Single-residue variants of a nanobody against the copper-sensing repressor CsoR

The target is the copper-sensing transcriptional repressor CsoR from Alphaproteobacteria, and the sequence used may represent one domain of the protein. The site is largely helical, with a stretch rich in charged side chains and a more hydrophobic patch toward the C-terminus. The binder is a nanobody (VHH) of 119 residues. All structures and effects on binding are computed, and none has been measured.

Target sequence: MKRMAHEHKDPTALVTRLRRIEGQVRGIQKMLEEDRDCMDVVTQIQAARAALAKVEAEVLRRHMESCIEGAIVAGDAEAQRKLVTELMTALTKSI

Starting binder sequence: EVQLVESGGGLVQAGGSLRLFCAASGFTSSDSIDAWLRQAPGKRREWVALILSHGRKVQAKSVKDRFTISRDNAKNTVSLQMNSLKPEDTAIYFCAKFQLLDGILYESWGQGTQVTVSS

The predicted pose of the binder on its target:
């Protein structure tokens, strides 16, 4: 049973986050249409990029965990360690 | 935000055992990856043990069968049981938590606890 790996709302939470980012981008479009201050626009672009980076990190985490799980099931200790090293590198570099 | 505090470090003789604890305060999620890393003097920080969100564990080759990571979600603690300690295990040990909160993956680190293994 995969209760801990996937809550019913995990995919929904990421989609909801992406919808919020979509709204942020639409807000940037409106700011440009209203000729808003360029530094305010840049700030909002940076916020949207940061939000996307967080979503990217989570998608990558889910993918890498699945790969590590496969290596564990296969009994491939060297693959496990290589994949964990890649995961740790990706997780720490995203900050 | 989650704060992590390590404890249980100290001086121990080679061949001895030590148990490190990492206490999390603040809001935590059961959907987390928890890890122990270490940094010896003059070396890069390296992971030594990791527990995945579904509970599977992986150990670095250098500590295989000597170190065991455990997680107690009810107490918000992660521990590292270290057996058959060697002088090369001397390092500052850090716990790290990577958890999903409200659709975002957060990274938290403790400040570290010193483990010194004398020959």
């Amino acid at each position: 049973m995969k209760r801990m790996a996937h809550e019913h709302k995990d995919p929904t939470a990421l989609v909801t986050r992406l919808r919020r980012i979509e709204g942020q981008v639409r807000g940037i479009q409106k700011m440009l249409e209203e000729d808003r201050d360029c530094m305010d626009v840049v700030t909002q672009i940076q916020a949207a990029r940061a939000a996307l980076a967080k979503v990217e990190a989570e998608v990558l985490r889910r993918h890498m965990e699945s790969c590590i799980e496969g290596a564990i099931v296969a009994g491939d200790a060297e693959a496990q360690r290589k994949l964990v090293t890649e995961l740790m590198t990706a997780l720490t570099k995203s900050i | 935000e989650v704060q992590l505090v390590e404890s249980g470090g100290g001086l121990v003789q080679a061949g001895g055992s030590l148990r490190l604890f990492c206490a999390a305060s603040g809001f935590t999620s059961s959907d987390s990856i928890d890890a122990w890393l270490r940094q010896a003097p003059g070396k890069r920080r390296e992971w030594v043990a990791l527990i995945l969100s579904h509970g599977r564990k992986v150990q670095a080759k250098s500590v295989k069968d000597r170190f065991t990571i455990s997680r107690d979600n009810a107490k918000n603690t992660v521990s590292l049981q270290m057996n058959s300690l060697k002088p090369e295990d001397t390092a500052i040990y850090f716990c790290a938590k990577f958890q999903l909160l409200d659709g975002i993956l957060y990274e938290s680190w403790g400040q570290g606890t010193q483990v010194t293994v004398s020959s």

Residues are numbered sequentially along each chain, not by an antibody scheme. In the starting model, the binder's CDR1 loop meets target R61 and E65, and CDR2 lies along target E65, I68, E69 and I72. CDR3 reaches from target R17 and R20 across K54 and E58 to L91 and T92. The binder's framework also takes part, with L37 and W47 resting against target M88. Each trial makes one swap in the running best, initially the starting design, and is compared with it.

In trial 1, our model suggests that D102E has little effect on recognition of the target. Binder D102, in CDR3, forms salt bridges with target R17 and R20 and a backbone hydrogen bond to R17. Glutamate keeps the charge on a longer side chain but only grazes R17. Losing these interactions has no clear cost, which suggests that they contribute little overall. The swap is not kept.

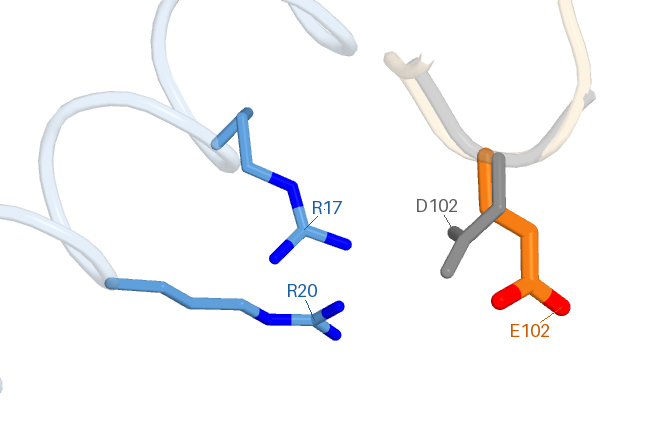
Close-up of D102E, with the old side chain in gray, the new one in orange and target R17 and R20 in blue. Only one of the repeated predictions is pictured each time, with dashes for its possible hydrogen bonds; the text follows the consensus of the predictions, so the two can differ.

With E107Y in trial 2, the modelled complex seems more loosely bound. Binder E107, in CDR3, rests against target T92, whereas the tyrosine variant cannot be placed reliably. The aromatic ring may be too bulky here, or the lost charge may matter, but there are no dependable new contacts to distinguish these explanations. E107 stays.

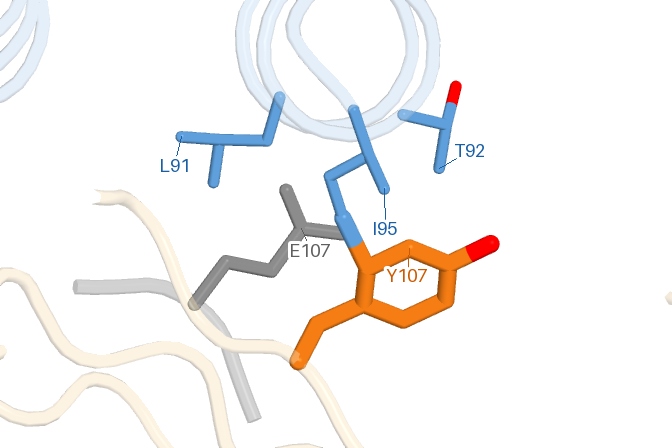
Close-up of E107Y with target L91, T92 and I95.

The predicted binding call for I33Y in trial 3 is a loss. Binder I33, in CDR1, lies against target R61 and E65, whose long side chains offer some nonpolar surface despite their charged tips. The tyrosine variant has no well-defined binding geometry, so a poor fit of the larger ring is only an inference. The starting design remains the running best.

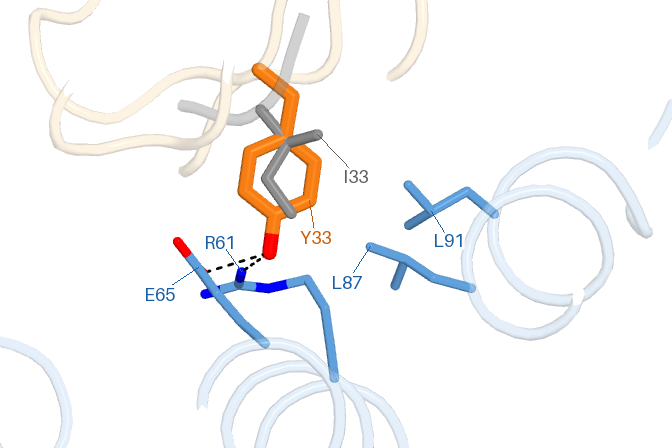
Close-up of I33Y with target R61, E65, L87 and L91.

Trial 4 introduces F98L, and predicted affinity is essentially flat. Binder F98, in CDR3, covers target M88, L91 and T92, while the smaller leucine reaches only L91. Elsewhere, binder V58 gains contact with target Q80, and binder L105 with target L91. These additions may offset the surface lost with the ring. F98 is retained.

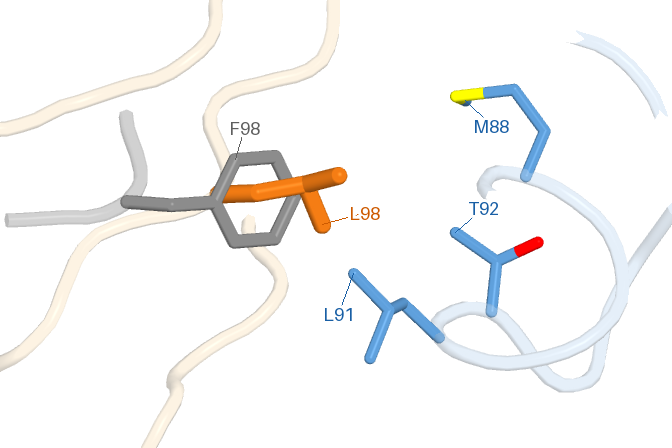
Close-up of F98L with target M88, L91 and T92.

Once R56S is made in trial 5, the binder is predicted to hold the target more tightly. Binder R56, in CDR2, lies against target E69 and I72 without forming a salt bridge to the glutamate. Serine instead makes a hydrogen bond to E69, and binder framework residue W109 gains contact with target I95. A short hydroxyl side chain may engage E69 at less cost than holding a long, flexible arginine in place. The R56S variant becomes the running best.

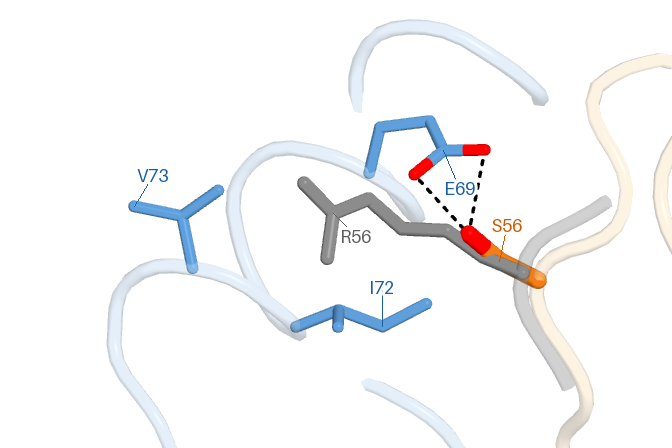
Close-up of R56S with target E69, I72 and V73.

On the prediction for trial 6, L105I would leave binding much the same. In the running best, binder L105 in CDR3 touches target A57, E58, R61 and L91, and isoleucine keeps all of these except E58. Binder E107 gains a hydrogen bond to target T92, while binder W109 shifts from target I95 to S94. The position appears to accept either branching pattern in a hydrophobic side chain of this size. The swap is not carried forward.

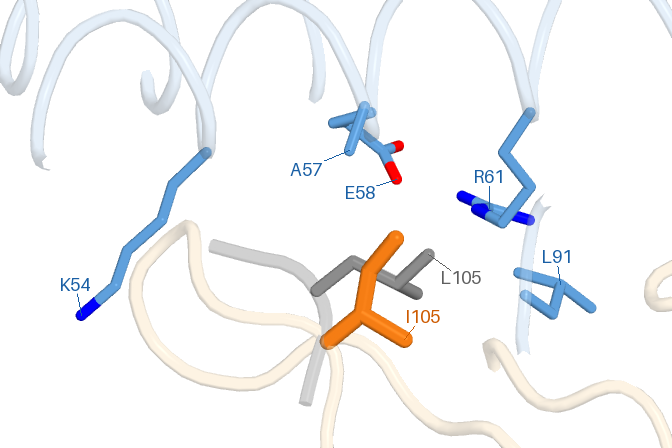
Close-up of L105I with target K54, A57, E58, R61 and L91.

In trial 7, our model suggests that I33Q leaves recognition of the target about as it was. Like isoleucine, glutamine at this CDR1 position lies against target R61, but it replaces the packing against target E65 with a hydrogen bond. Binder L50 loses contact with target M88, binder W109 with target I95, and binder D102 loses its salt bridge to target R20. A flexible amide seems to suit the charged surroundings, although the losses elsewhere may cancel any benefit. I33 stays.

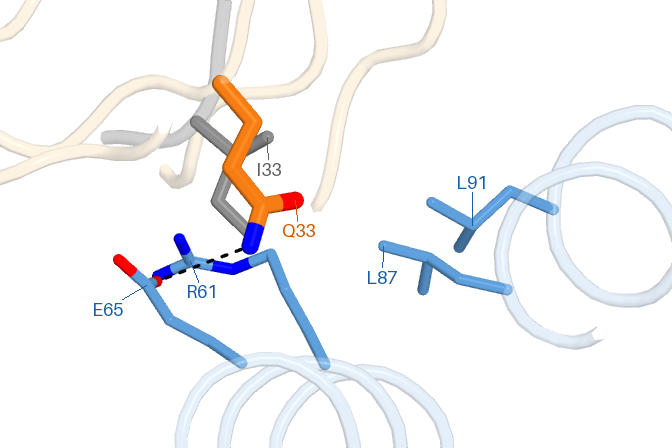
Close-up of I33Q with target R61, E65, L87 and L91.

With Y106L in trial 8, the modelled complex seems about as tightly bound. Neither tyrosine nor leucine at this CDR3 position makes a persistent contact with the target in this design, which probably explains the tolerance. The salt bridge between binder D102 and target R20 again disappears without an evident penalty. The running best keeps Y106.

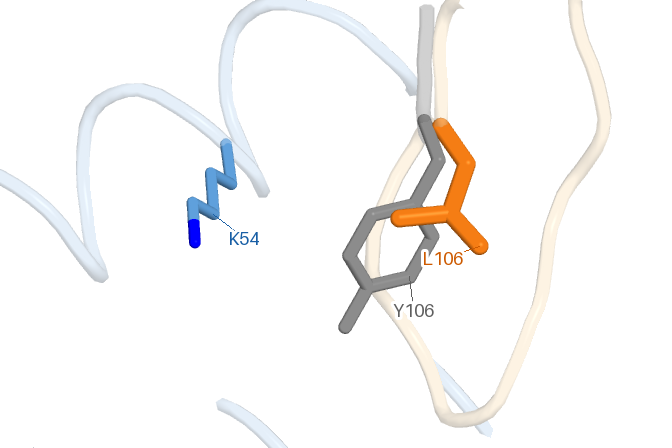
Close-up of Y106L with target K54.

Trial 9 repeats E107Y, now alongside R56S, and the computed binding call is a large loss. Binder E107 still touches target T92 before the swap, and the tyrosine variant again yields no trustworthy arrangement of the complex. The structural cause remains unresolved, but the result in both backgrounds suggests that tyrosine is poorly suited to this part of CDR3. The swap is discarded.

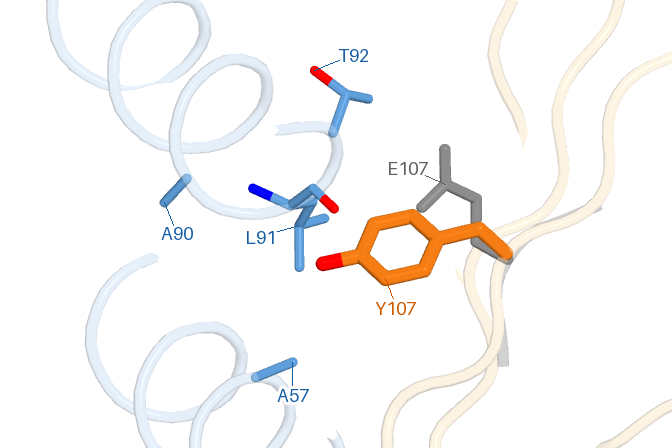
Close-up of E107Y, with the variant laid onto the earlier design's pose, showing target A57, A90, L91 and T92.

Trial 10 introduces L52Y, and predicted affinity falls sharply. Binder L52, in CDR2, sits against target E65, I68 and E69, which lie on neighboring turns of one helix. The model cannot settle on a placement for the variant. Leucine plausibly matches the nonpolar surface around I68, where a longer, rigid phenol may not fit. L52 is retained.

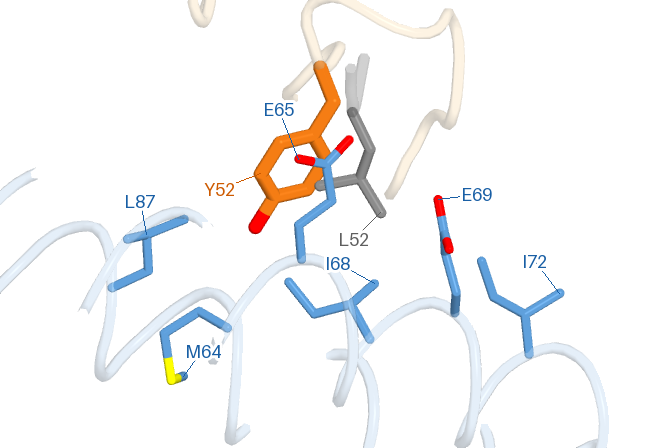
Close-up of L52Y with target M64, E65, I68, E69, I72 and L87.

Once D31W is made in trial 11, the binder is expected to hold the target more loosely. Binder D31, in CDR1, forms salt bridges with target K9 and R61, although it also lies near the like-charged target E58. Tryptophan leans on R61 and makes a hydrogen bond to target E65, but the salt bridges are gone. CDR3 is affected too, with binder L100 losing contact with target E58, binder L105 with target R61, and binder D102 its salt bridge to target R20. These losses appear to outweigh both the new hydrogen bond and any relief of repulsion. D31 stays.

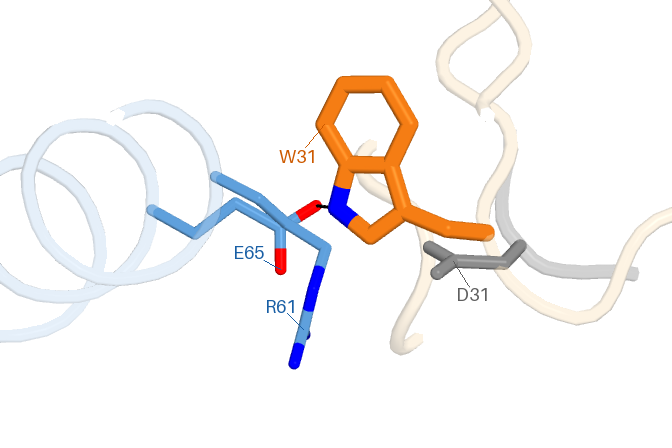
Close-up of D31W, with the old binder laid onto the new pose, showing target R61 and E65.

On the prediction for trial 12, D102N would make little difference to binding. Asparagine is close to aspartate in size but neutral, so the CDR3 salt bridges to target R17 and R20 vanish, and no stable contact replaces them. Together with D102E, this suggests that the ion pairs are dispensable in these designs, perhaps because water solvates the charges nearly as well. The running best is unchanged.

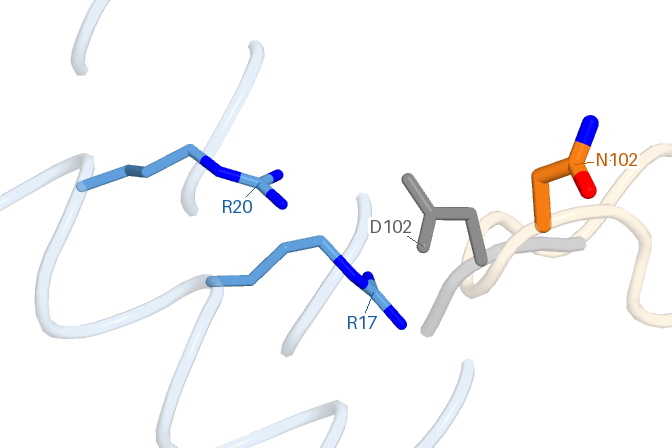
Close-up of D102N with target R17 and R20.

In trial 13, our model suggests that I33H severely hinders recognition of the target. Binder I33 rests on target R61 and E65, while the position of the histidine variant is too uncertain to assign contacts. Polarity alone is an unlikely cause, since glutamine is tolerated. Histidine and tyrosine both carry rigid rings, so shape is the more plausible constraint at this CDR1 position. The swap is dropped.

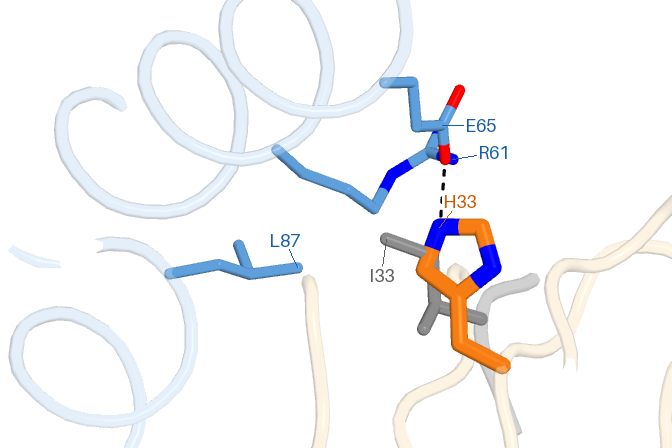
Close-up of I33H with target R61, E65 and L87.

With V58F in trial 14, the modelled complex seems far more loosely bound. In the running best, binder V58 in CDR2 fits against target Q80 and V84. Phenylalanine is also hydrophobic but much larger, and the variant has no reliable bound structure. The ring may crowd the target helix, although there are no contacts to confirm this. V58 is kept.

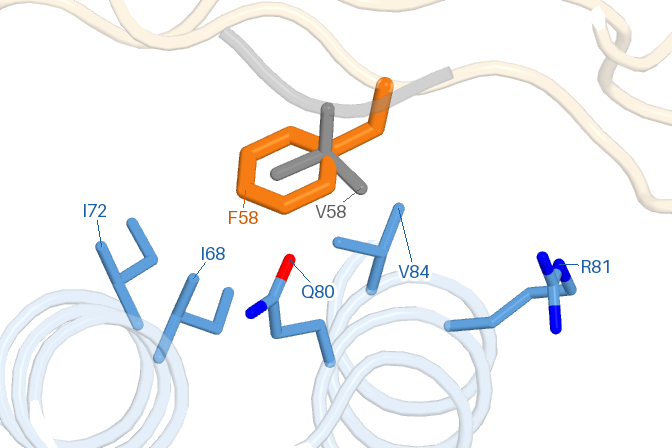
Close-up of V58F with target I68, I72, Q80, R81 and V84.

The predicted binding call for L52W in trial 15 is a large loss. The swap puts an indole where the CDR2 leucine meets target E65, I68 and E69, and the resulting complex is poorly defined. Tryptophan and tyrosine fare alike here, which supports the inference that this space suits an aliphatic side chain and has little room for a large aromatic one. The running best still carries R56S alone.

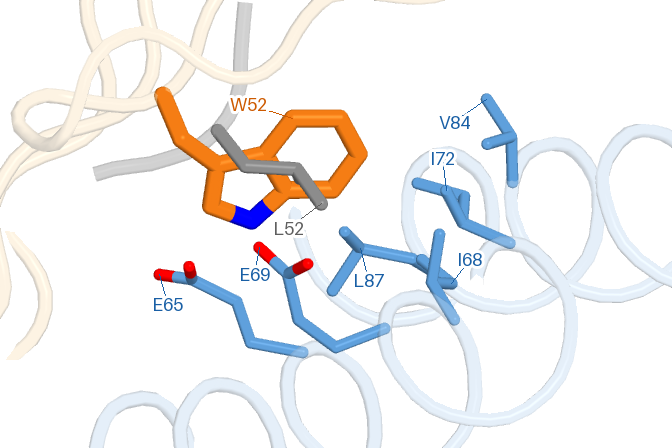
Close-up of L52W, with the variant laid onto the earlier design's pose, showing target E65, I68, E69, I72, V84 and L87.

Trial 16 introduces I104G, and predicted affinity rises sharply. Binder I104, in CDR3, lies against target R17 and K54, whereas glycine only brushes target R17, K54, V55 and E58. The new interactions come from its neighbors: binder L105 forms a backbone-to-backbone hydrogen bond with target K54, and binder Y106 forms a hydrogen bond to target R17. Binder W109 loses its contact with target I95. Removing the branched side chain and freeing the backbone probably lets the loop settle closer to the helix. The swap is carried forward.

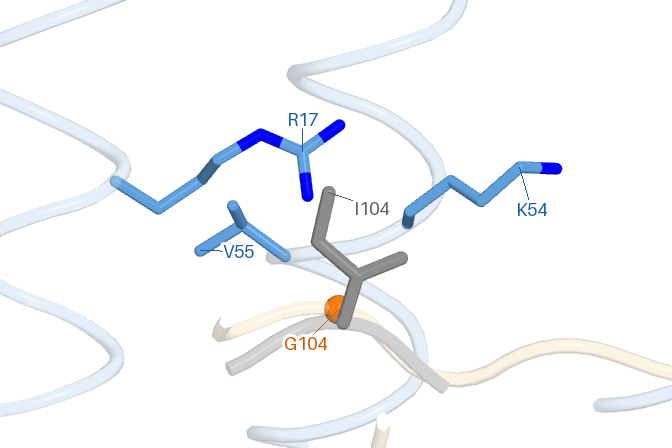
Close-up of I104G with target R17, K54 and V55.

The best design overall is R56S/I104G. It is predicted to bind far better than the starting design, and its interface is modelled with confidence.

Final binder sequence: EVQLVESGGGLVQAGGSLRLFCAASGFTSSDSIDAWLRQAPGKRREWVALILSHGSKVQAKSVKDRFTISRDNAKNTVSLQMNSLKPEDTAIYFCAKFQLLDGGLYESWGQGTQVTVSS

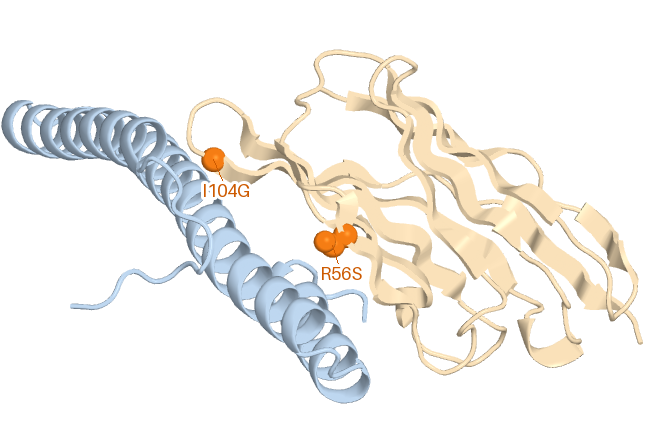
The whole final complex, with the target in pale blue, the binder in pale orange and the R56S/I104G swaps as orange spheres.

Taken together, the predictions favor a binder that meets the target's hydrophobic patch with nonpolar side chains and its charged stretch with compact ones. In the final model, binder L37, W47, L50 and F98 gather around target M88, with W47 and L50 also reaching target V84. Of these, only position 98 is varied, and it accepts leucine, so the roles of the others rest on modelled contacts alone. In CDR1, the predictions favor aspartate at 31, paired with target K9 and R61, and isoleucine or glutamine at 33. In CDR2, they favor leucine at 52, valine at 58 and serine at 56, whose hydrogen bond to target E69 accompanies those from binder S53 to target E65.

In CDR3, the predictions favor glycine at 104 and glutamate over tyrosine at 107. Position 105 accepts leucine or isoleucine, and positions 102 and 106 tolerate the swaps tried. Those comparisons all have isoleucine at 104, however, and may not hold once Y106 engages target R17. The changes to avoid are aromatic replacements at binder positions 31, 33, 52, 58 and 107, where every one tried is predicted to weaken binding.